A single tryptophan, the only one in the target sequence, sat near one end of this binding site. The target was LigA from Nocardioidaceae, and the site ran along its helices, mixing hydrophobic side chains with charged ones. Facing it was the first helix of a 63-residue minibinder.

The target sequence: MALKRLRGEVIKKVRSAAEAEESRAIIEELRAITDRQRVRIGDLERELARVSPQVAALEARLETLRDTVERGNIATTAAAGGDVDTAAIWAEIQRQQEQVRARITAAMRFEERLRRLEDGNRVG

The starting binder: MSFRELDIRLVFFQAEVEKRFFGGADPEDREIFRRARRQFRRGDYREAERLLDEFRRRVRRRA

Predicted structure:
């Protein structure tokens, strides 16, 4: 009778210690997930800071080229490349726009993944 | 500033190029483009994108 009671007390202490260790492991795993999400958010903020001036630069190049074409400066500089050079400049600006847009699309997909993880714990 | 705003700015960029080369003559298309620009200035990027998609669809059909 005393051995059964002692065994029961040991089993309770082992189970309680195992539950405490499991809780600590869960807390540490959640902390690691949270830290990883913070790193990902920081990466998105850096990408936004990197891409934002590229968009502004493309918009400025478009304005400059539009103004040049409207004033007819390309016609007066025909010796400098003519209509072929204009088409090449437009094509290069288009390529750069597509490249920057692809970066934005990829970033928006990551941003949506992060939002879904956050919404798994609350209503947004 | 958000990635959504940057994306709409690049959709506008593409639409402006298309307007210049393919679709400047139709007054209904110009009105749709004007409305899209107005919504963009107001920050309604969802509506601006919808109008730009309509503008691009109409320009491609006429081309």
């Amino acid at each position: 009778m005393a051995l059964k009671r002692l065994r029961g007390e040991v089993i309770k202490k082992v189970r309680s210690a195992a539950e405490a260790e499991e809780s600590r492991a869960i807390i540490e795993e959640l902390r690691a997930i949270t830290d990883r999400q913070r790193v990902r958010i920081g990466d998105l903020e850096r990408e936004l800071a990197r891409v934002s001036p590229q968009v502004a630069a493309l918009e400025a190049r478009l304005e400059t080229l539009r103004d040049t074409v409207e004033r007819g400066n390309i016609a007066t500089t025909a010796a400098a490349g003519g209509d072929v050079d204009t088409a090449a400049i437009w094509a290069e600006i288009q390529r750069q726009q597509e490249q920057v847009r692809a970066r934005i699309t990829a970033a928006m997909r990551f941003e949506e993944r992060l939002r879904r993880l956050e919404d798994g714990n609350r209503v947004g | 500033m958000s990635f959504r705003e940057l994306d709409i700015r690049l959709v506008f960029f593409q639409a402006e190029v298309e307007k210049r080369f393919f679709g400047g003559a139709d007054p209904e298309d110009r009105e749709i483009f004007r409305r899209a620009r107005r919504q963009f200035r107001r920050g309604d990027y969802r509506e601006a994108e919808r109008l730009l998609d309509e503008f691009r669809r109409r320009v491609r059909r006429r081309a």

Every structure and every verdict on binding here came from prediction, and none from measurement. Each mutant was made from the best design up to that point, which I'll call the working design, and was compared with it.

## Mutant 1: D7Y and F13I

We begin with D7Y and F13I, which together ranked higher than the start. The binder's D7 had formed a salt bridge with target R101. Tyrosine gave that up and lay against R101, I104 and M108, while binder Q14 gained a hydrogen bond to R101. At position 13, isoleucine kept target L58, L62 and Q97 and traded I93 for E59.

An aromatic ring may suit the greasy I104 and M108 better than a carboxylate does, but neither substitution was tested alone. Both were carried forward.

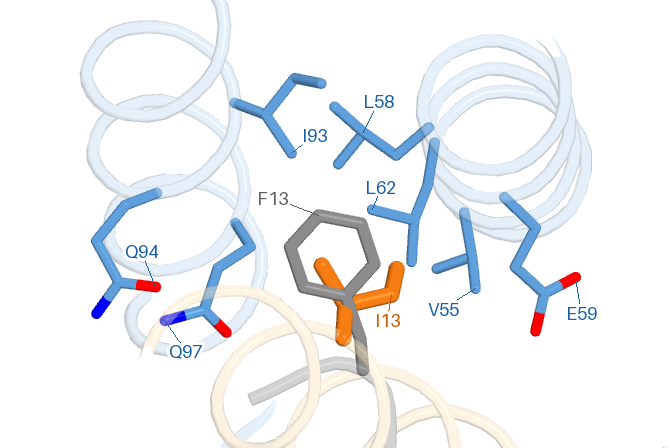
F13I beside target L58, E59, L62, I93 and Q97, with the old side chain gray, the new one orange and the target's residues blue. The close-ups each come from a single predicted structure, whose polar contacts are dashed; the text follows the consensus of the predictions, so the two can differ.

## Mutant 2: F21Q

F21Q, on its own, brought a predicted gain. The phenylalanine had rested on target A87 and W90, whereas glutamine made no lasting contact. Losing contacts hardly explains an improvement, though a polar side chain may be more comfortable at this edge of the interface. Q21 joined the working design.

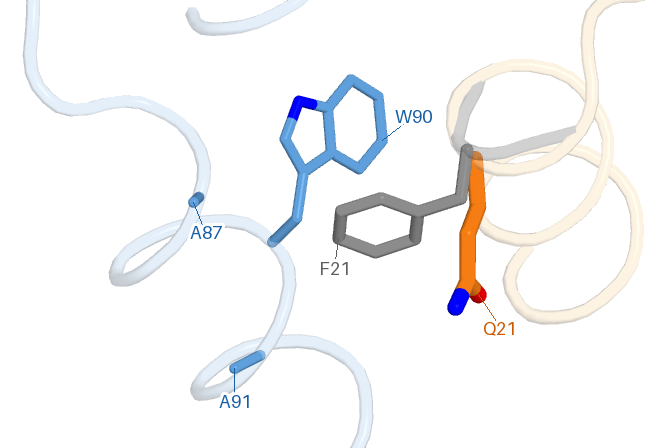
F21Q near target A87, W90 and A91.

## Mutant 3: L6A and L10A

The pair L6A and L10A scored far below the working design. Binder L6 had touched target L48, S52, V55 and I104, and L10 had sat among V55, Q97, V100 and R101. With both cut back to methyl groups, the binder could not be placed reliably, probably because too much of its hydrophobic face was gone.

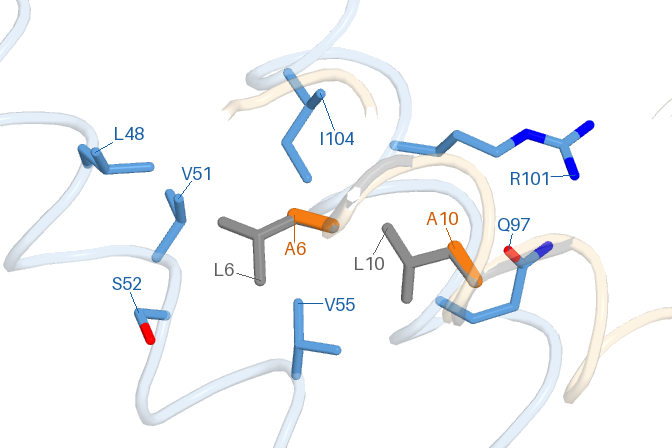
L6A and L10A, overlaid on the earlier design's pose, with target L48, S52, V55, Q97, R101 and I104.

## Mutant 4: L6V and R20K

Combining L6V with R20K gave a large predicted loss. Valine still reached target L48 and I104 but lost S52 and V55, and binder F3 came away from target M108. Lysine gave up the arginine's contact with target W90 and only grazed R66. Packing thinned at both positions, so either could have been responsible.

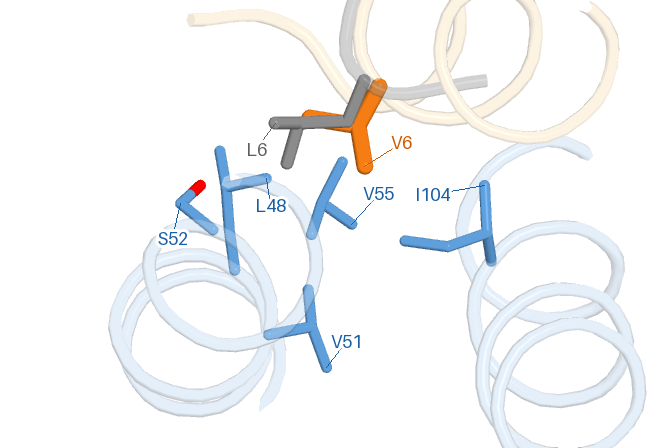
L6V among target L48, S52, V55 and I104.

## Mutant 5: R9H and R20Q

With R9H and R20Q, the mutant ranked far lower. Histidine stayed against target V55 and E59, but a hydrogen bond replaced the arginine's salt bridge to E59. Glutamine at 20 kept target W90 and removed a positive charge from beside R66, which looks harmless. Binder M1 also lost target L48. I suspect the salt bridge, though this pair cannot settle it.

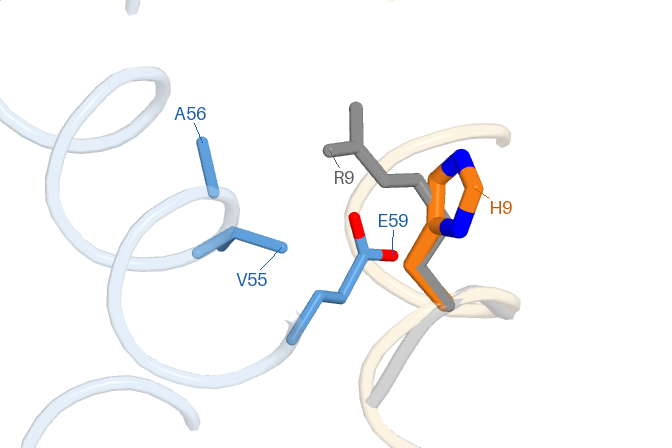
R9H facing target V55, A56 and E59.

## Mutant 6: F3M

The single substitution F3M scored below the working design. The binder's phenylalanine had spanned target L44, E47, L48, I104, A107 and M108, and methionine let go of L44 and M108. It is hydrophobic too, but a slim, flexible chain seemed to fill this broad patch less well than a ring.

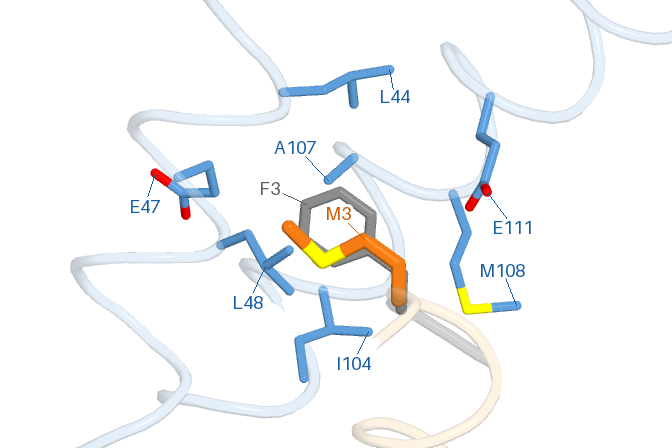
F3M surrounded by target L44, E47, L48, I104, A107 and M108.

## Mutant 7: E16Y and R20E

Next came E16Y with R20E, which scored above the working design. Tyrosine at 16 exchanged a salt bridge with target R66 for packing against that same residue, and kept L62 and W90. Glutamate at 20 still touched target W90, and the binder no longer held a positive charge close to R66. The aromatic surface, the relief of repulsion, or both may have helped. The working design took on both substitutions.

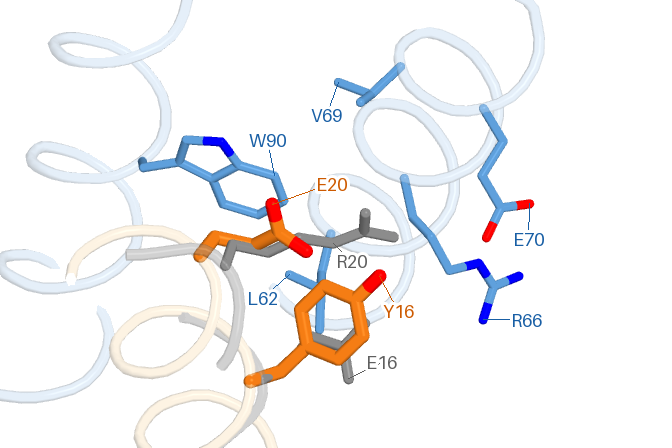
E16Y and R20E with target L62, R66, V69 and W90.

## Mutant 8: R9N and Q21L

R9N and Q21L together produced a large predicted loss, and no trustworthy model of the complex. Binder Q21 had only brushed target W90, A91 and Q94, while R9 had paired with target E59. Asparagine is short and neutral and cannot make that salt bridge, although returning a hydrophobic residue to position 21 may also have cost something.

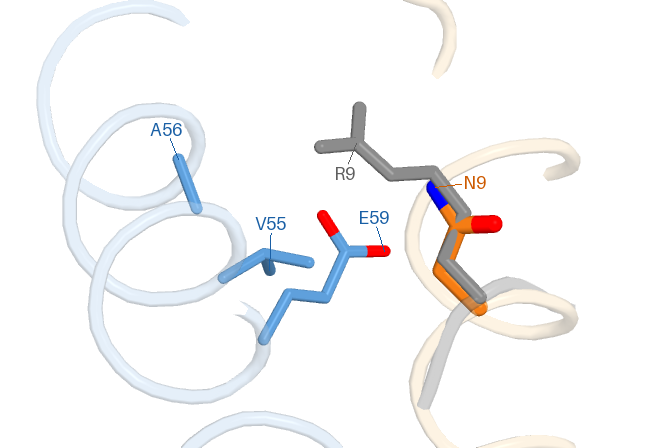
R9N, overlaid on the earlier design's pose, near target V55, A56 and E59.

## Mutant 9: S2M and E20Y

The mutant carrying S2M and E20Y ranked lower. In the binder's opening loop, methionine reached target L44 and L48, where serine had scarcely met L48. Tyrosine at 20 kept target W90 and added V69. Both substitutions added contacts, so the packing does not account for the loss. Perhaps a negative charge at 20 was worth more in the neighbourhood of target R66.

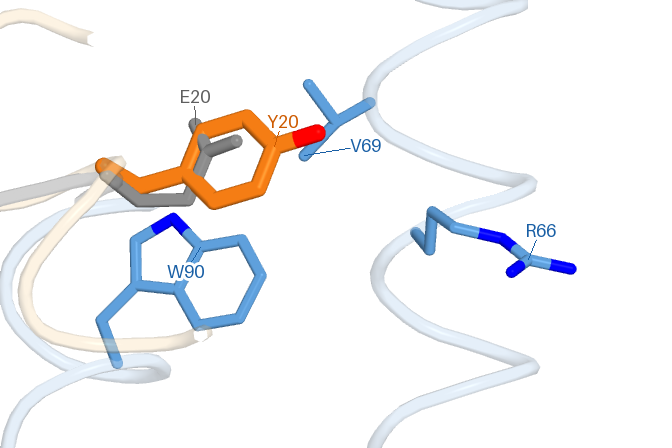
E20Y beside target R66, V69 and W90.

## Mutant 10: M1S and R9Q

M1S plus R9Q fell far below the working design, and the binder's placement became uncertain. Its M1, in the loop, had made only glancing contact with target L48 and S52. That leaves R9, with its packing on target V55 and its charge pairing with E59, as the likelier source of the loss.

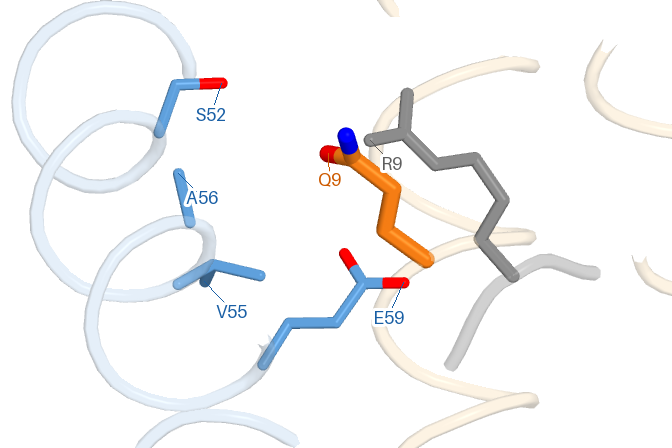
R9Q with target S52, V55, A56 and E59.

## Mutant 11: Y7L and Q14R

A predicted loss followed from Y7L and Q14R. Leucine touched the same target residues as tyrosine had: R101, I104 and M108. Arginine at 14 gained packing on target Q97 and a salt bridge with E98, but it replaced a hydrogen bond to R101 with a nearby like charge. That repulsion, or the smaller side chain at 7, may have outweighed the new bridge.

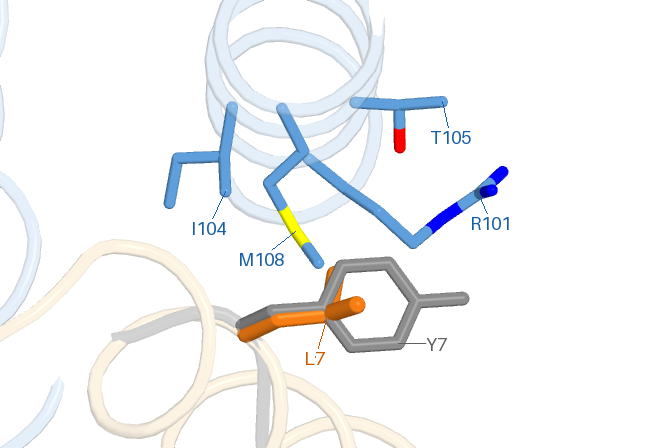
Y7L against target R101, I104, T105 and M108.

## Mutant 12: F3W and L10F

F3W and L10F enlarged two side chains at once, and the mutant ranked far lower. Tryptophan made a hydrogen bond to the backbone of target L44 and reached V51, but lost M108. Phenylalanine at 10 traded target V55 for L58 and I104. Meanwhile binder Y7, R9 and I13 lost packing on target R101, E59 and Q97, respectively, as though the extra bulk had shifted the helix.

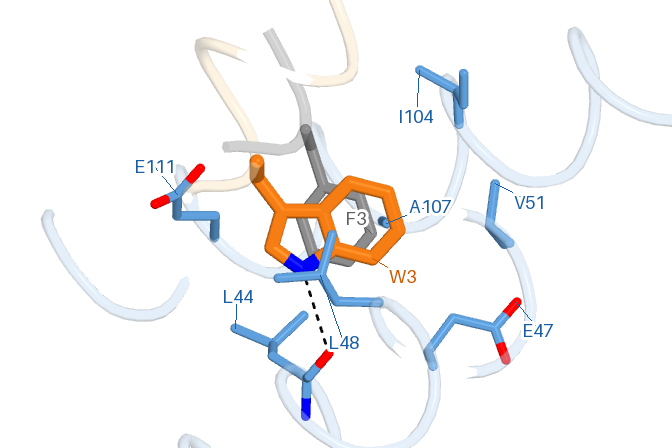
F3W among target L44, E47, L48, V51, I104 and A107.

## Mutant 13: F3M and I13R

Paired with I13R, F3M scored far below the working design, with no dependable pose to inspect. Binder I13 had lain against target L58, E59, L62 and Q97. F3M alone had cost less in an earlier working design, which suggests that a long, charged side chain beside those two leucines added to the damage.

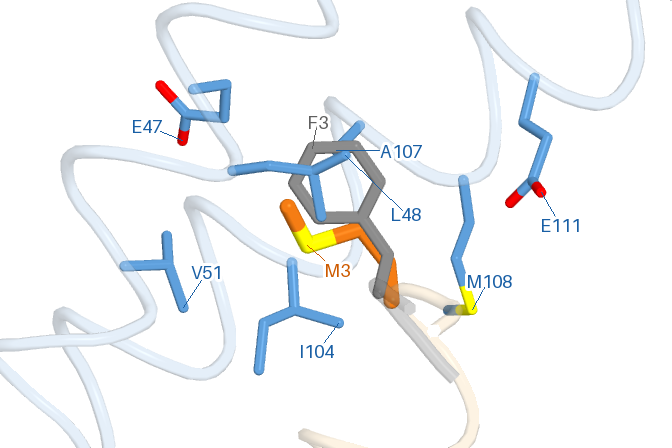
F3M with target E47, L48, I104, A107 and M108.

## Mutant 14: L10F

L10F by itself was a large predicted loss. The ring gained target I104 and lost V55, and its neighbours suffered: binder F3 came off target I104, Y7 off R101, and I13 off Q97. I read this as crowding in the middle of the interface. It also means that L10F could have explained mutant 12 without any harm from F3W.

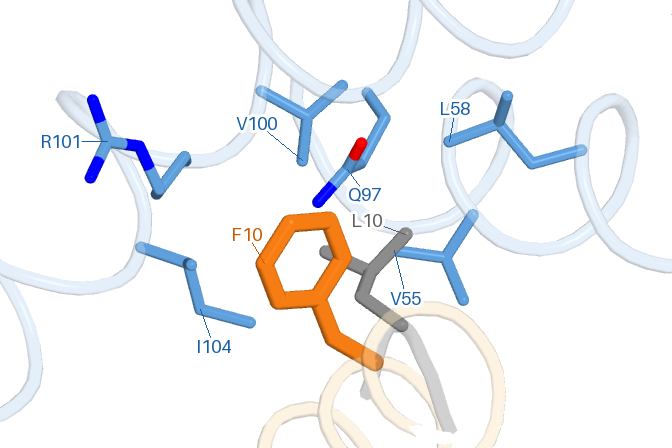
L10F amid target V55, Q97, V100, R101 and I104.

## Mutant 15: R9H and Y16E

R9H combined with the reversion Y16E ranked lower. Histidine again made a hydrogen bond to target E59 in place of a salt bridge. Glutamate at 16 recovered its bridge to target R66 but lost W90. This drop was smaller than the earlier one involving R9H, but the background and the accompanying substitution both differed, so histidine's own cost remained unknown.

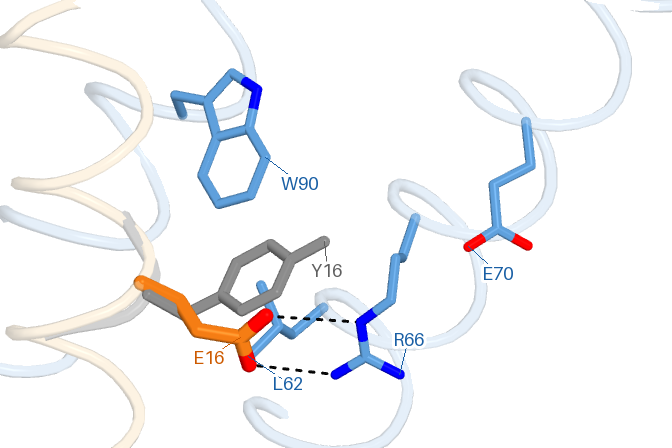
Y16E near target L62, R66 and W90.

## Mutant 16: L6F

With L6F alone, the binder scored far below the working design and had no reliable position on the target. The leucine had fitted against target L48, S52 and V55, where a rigid ring was probably too large. Mutants with alanine or valine here had also fared badly, each alongside another substitution, which is consistent with a preference for leucine's size and shape.

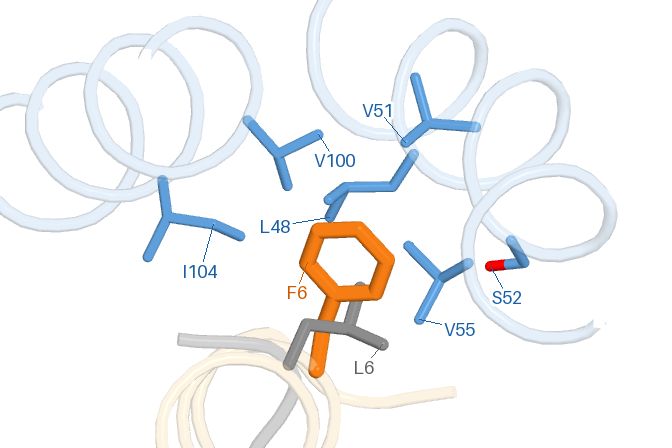
L6F beside target L48, V51, S52, V55 and I104.

## Mutant 17: V17I

V17I ranked about level with the working design. Isoleucine kept target W90 and Q94 and added L62 and I93, while binder Q14 picked up target Q94. There seemed to be room for the extra carbon, but it brought no clear predicted benefit, and valine stayed.

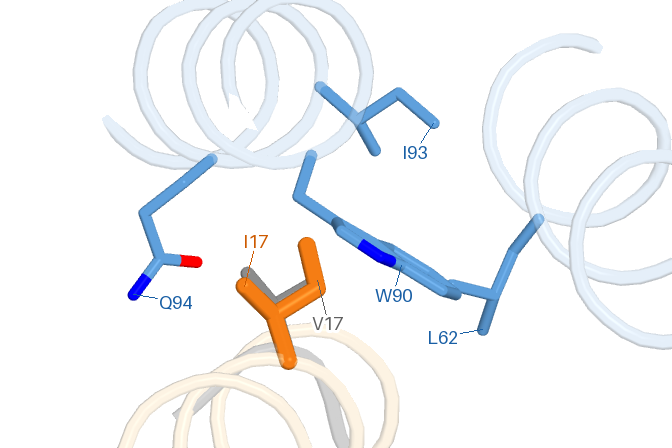
V17I with target L62, W90, I93 and Q94.

## Mutant 18: L10F and I13A

L10F together with I13A ranked far lower, and the complex could not be modelled with confidence. Shrinking position 13 did not rescue the larger ring one helical turn away. Alanine probably also sacrificed the isoleucine's packing on target L58 and L62, though L10F alone had been enough for a large loss.

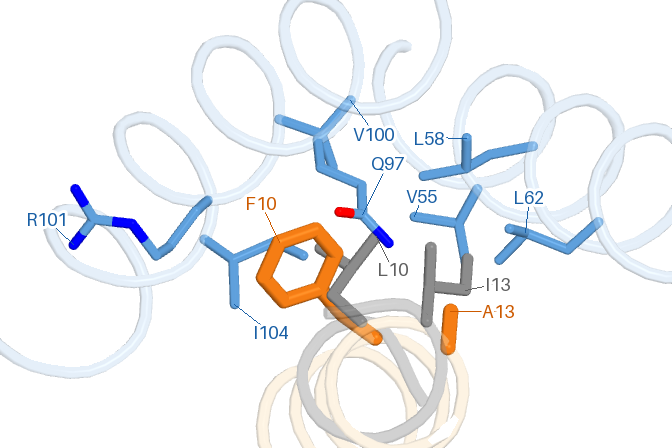
L10F and I13A facing target V55, L58, L62, Q97, V100 and R101.

## What the predictions favored

The best design overall was mutant 7, which carried D7Y, F13I, E16Y, R20E and F21Q. It ranked far higher than the start, and its interface was predicted with confidence.

Its sequence: MSFRELYIRLVFIQAYVEKEQFGGADPEDREIFRRARRQFRRGDYREAERLLDEFRRRVRRRA

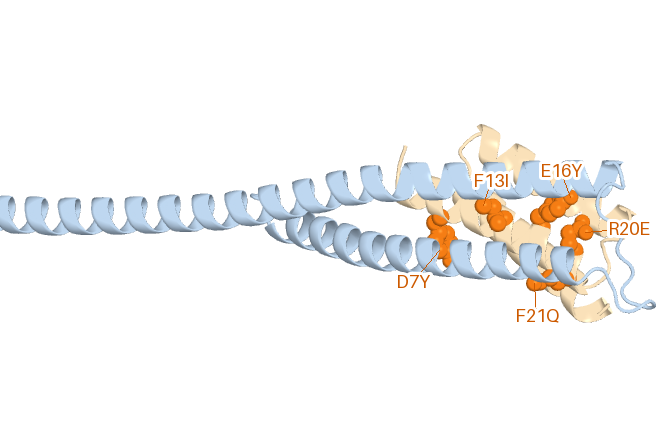
The whole final complex, with the target pale blue, the binder pale orange and the side chains that differ from the start as orange spheres.

So what did this target want? The predictions favored a helix with a closely fitted hydrophobic face: phenylalanine at binder position 3, reaching from target L44 to M108, leucines at 6 and 10 around target V55, and isoleucine at 13 against L58 and L62. Beside that face they favored arginine at 9, paired with target E59. Every mutant that replaced it ranked lower, although each carried a second substitution.

Around the target's arginines, the evidence also came from pairs. The preferred binder met target R101 with tyrosine at 7 and a neutral hydrogen-bonding glutamine at 14, and met the R66 and W90 region with tyrosine at 16 and glutamate at 20. Position 17 took valine or isoleucine about equally well, and at 21 glutamine did better than phenylalanine.

The clearest things to avoid, each tested alone, were phenylalanine at 6 or 10 and, less severely, methionine at 3. More tentatively, the predictions argued against shortening the two leucines and against positive charge at 13, 14 or 20. They favored side chains of the size and charge that suited each spot, and extra contacts alone were no guarantee of a higher rank.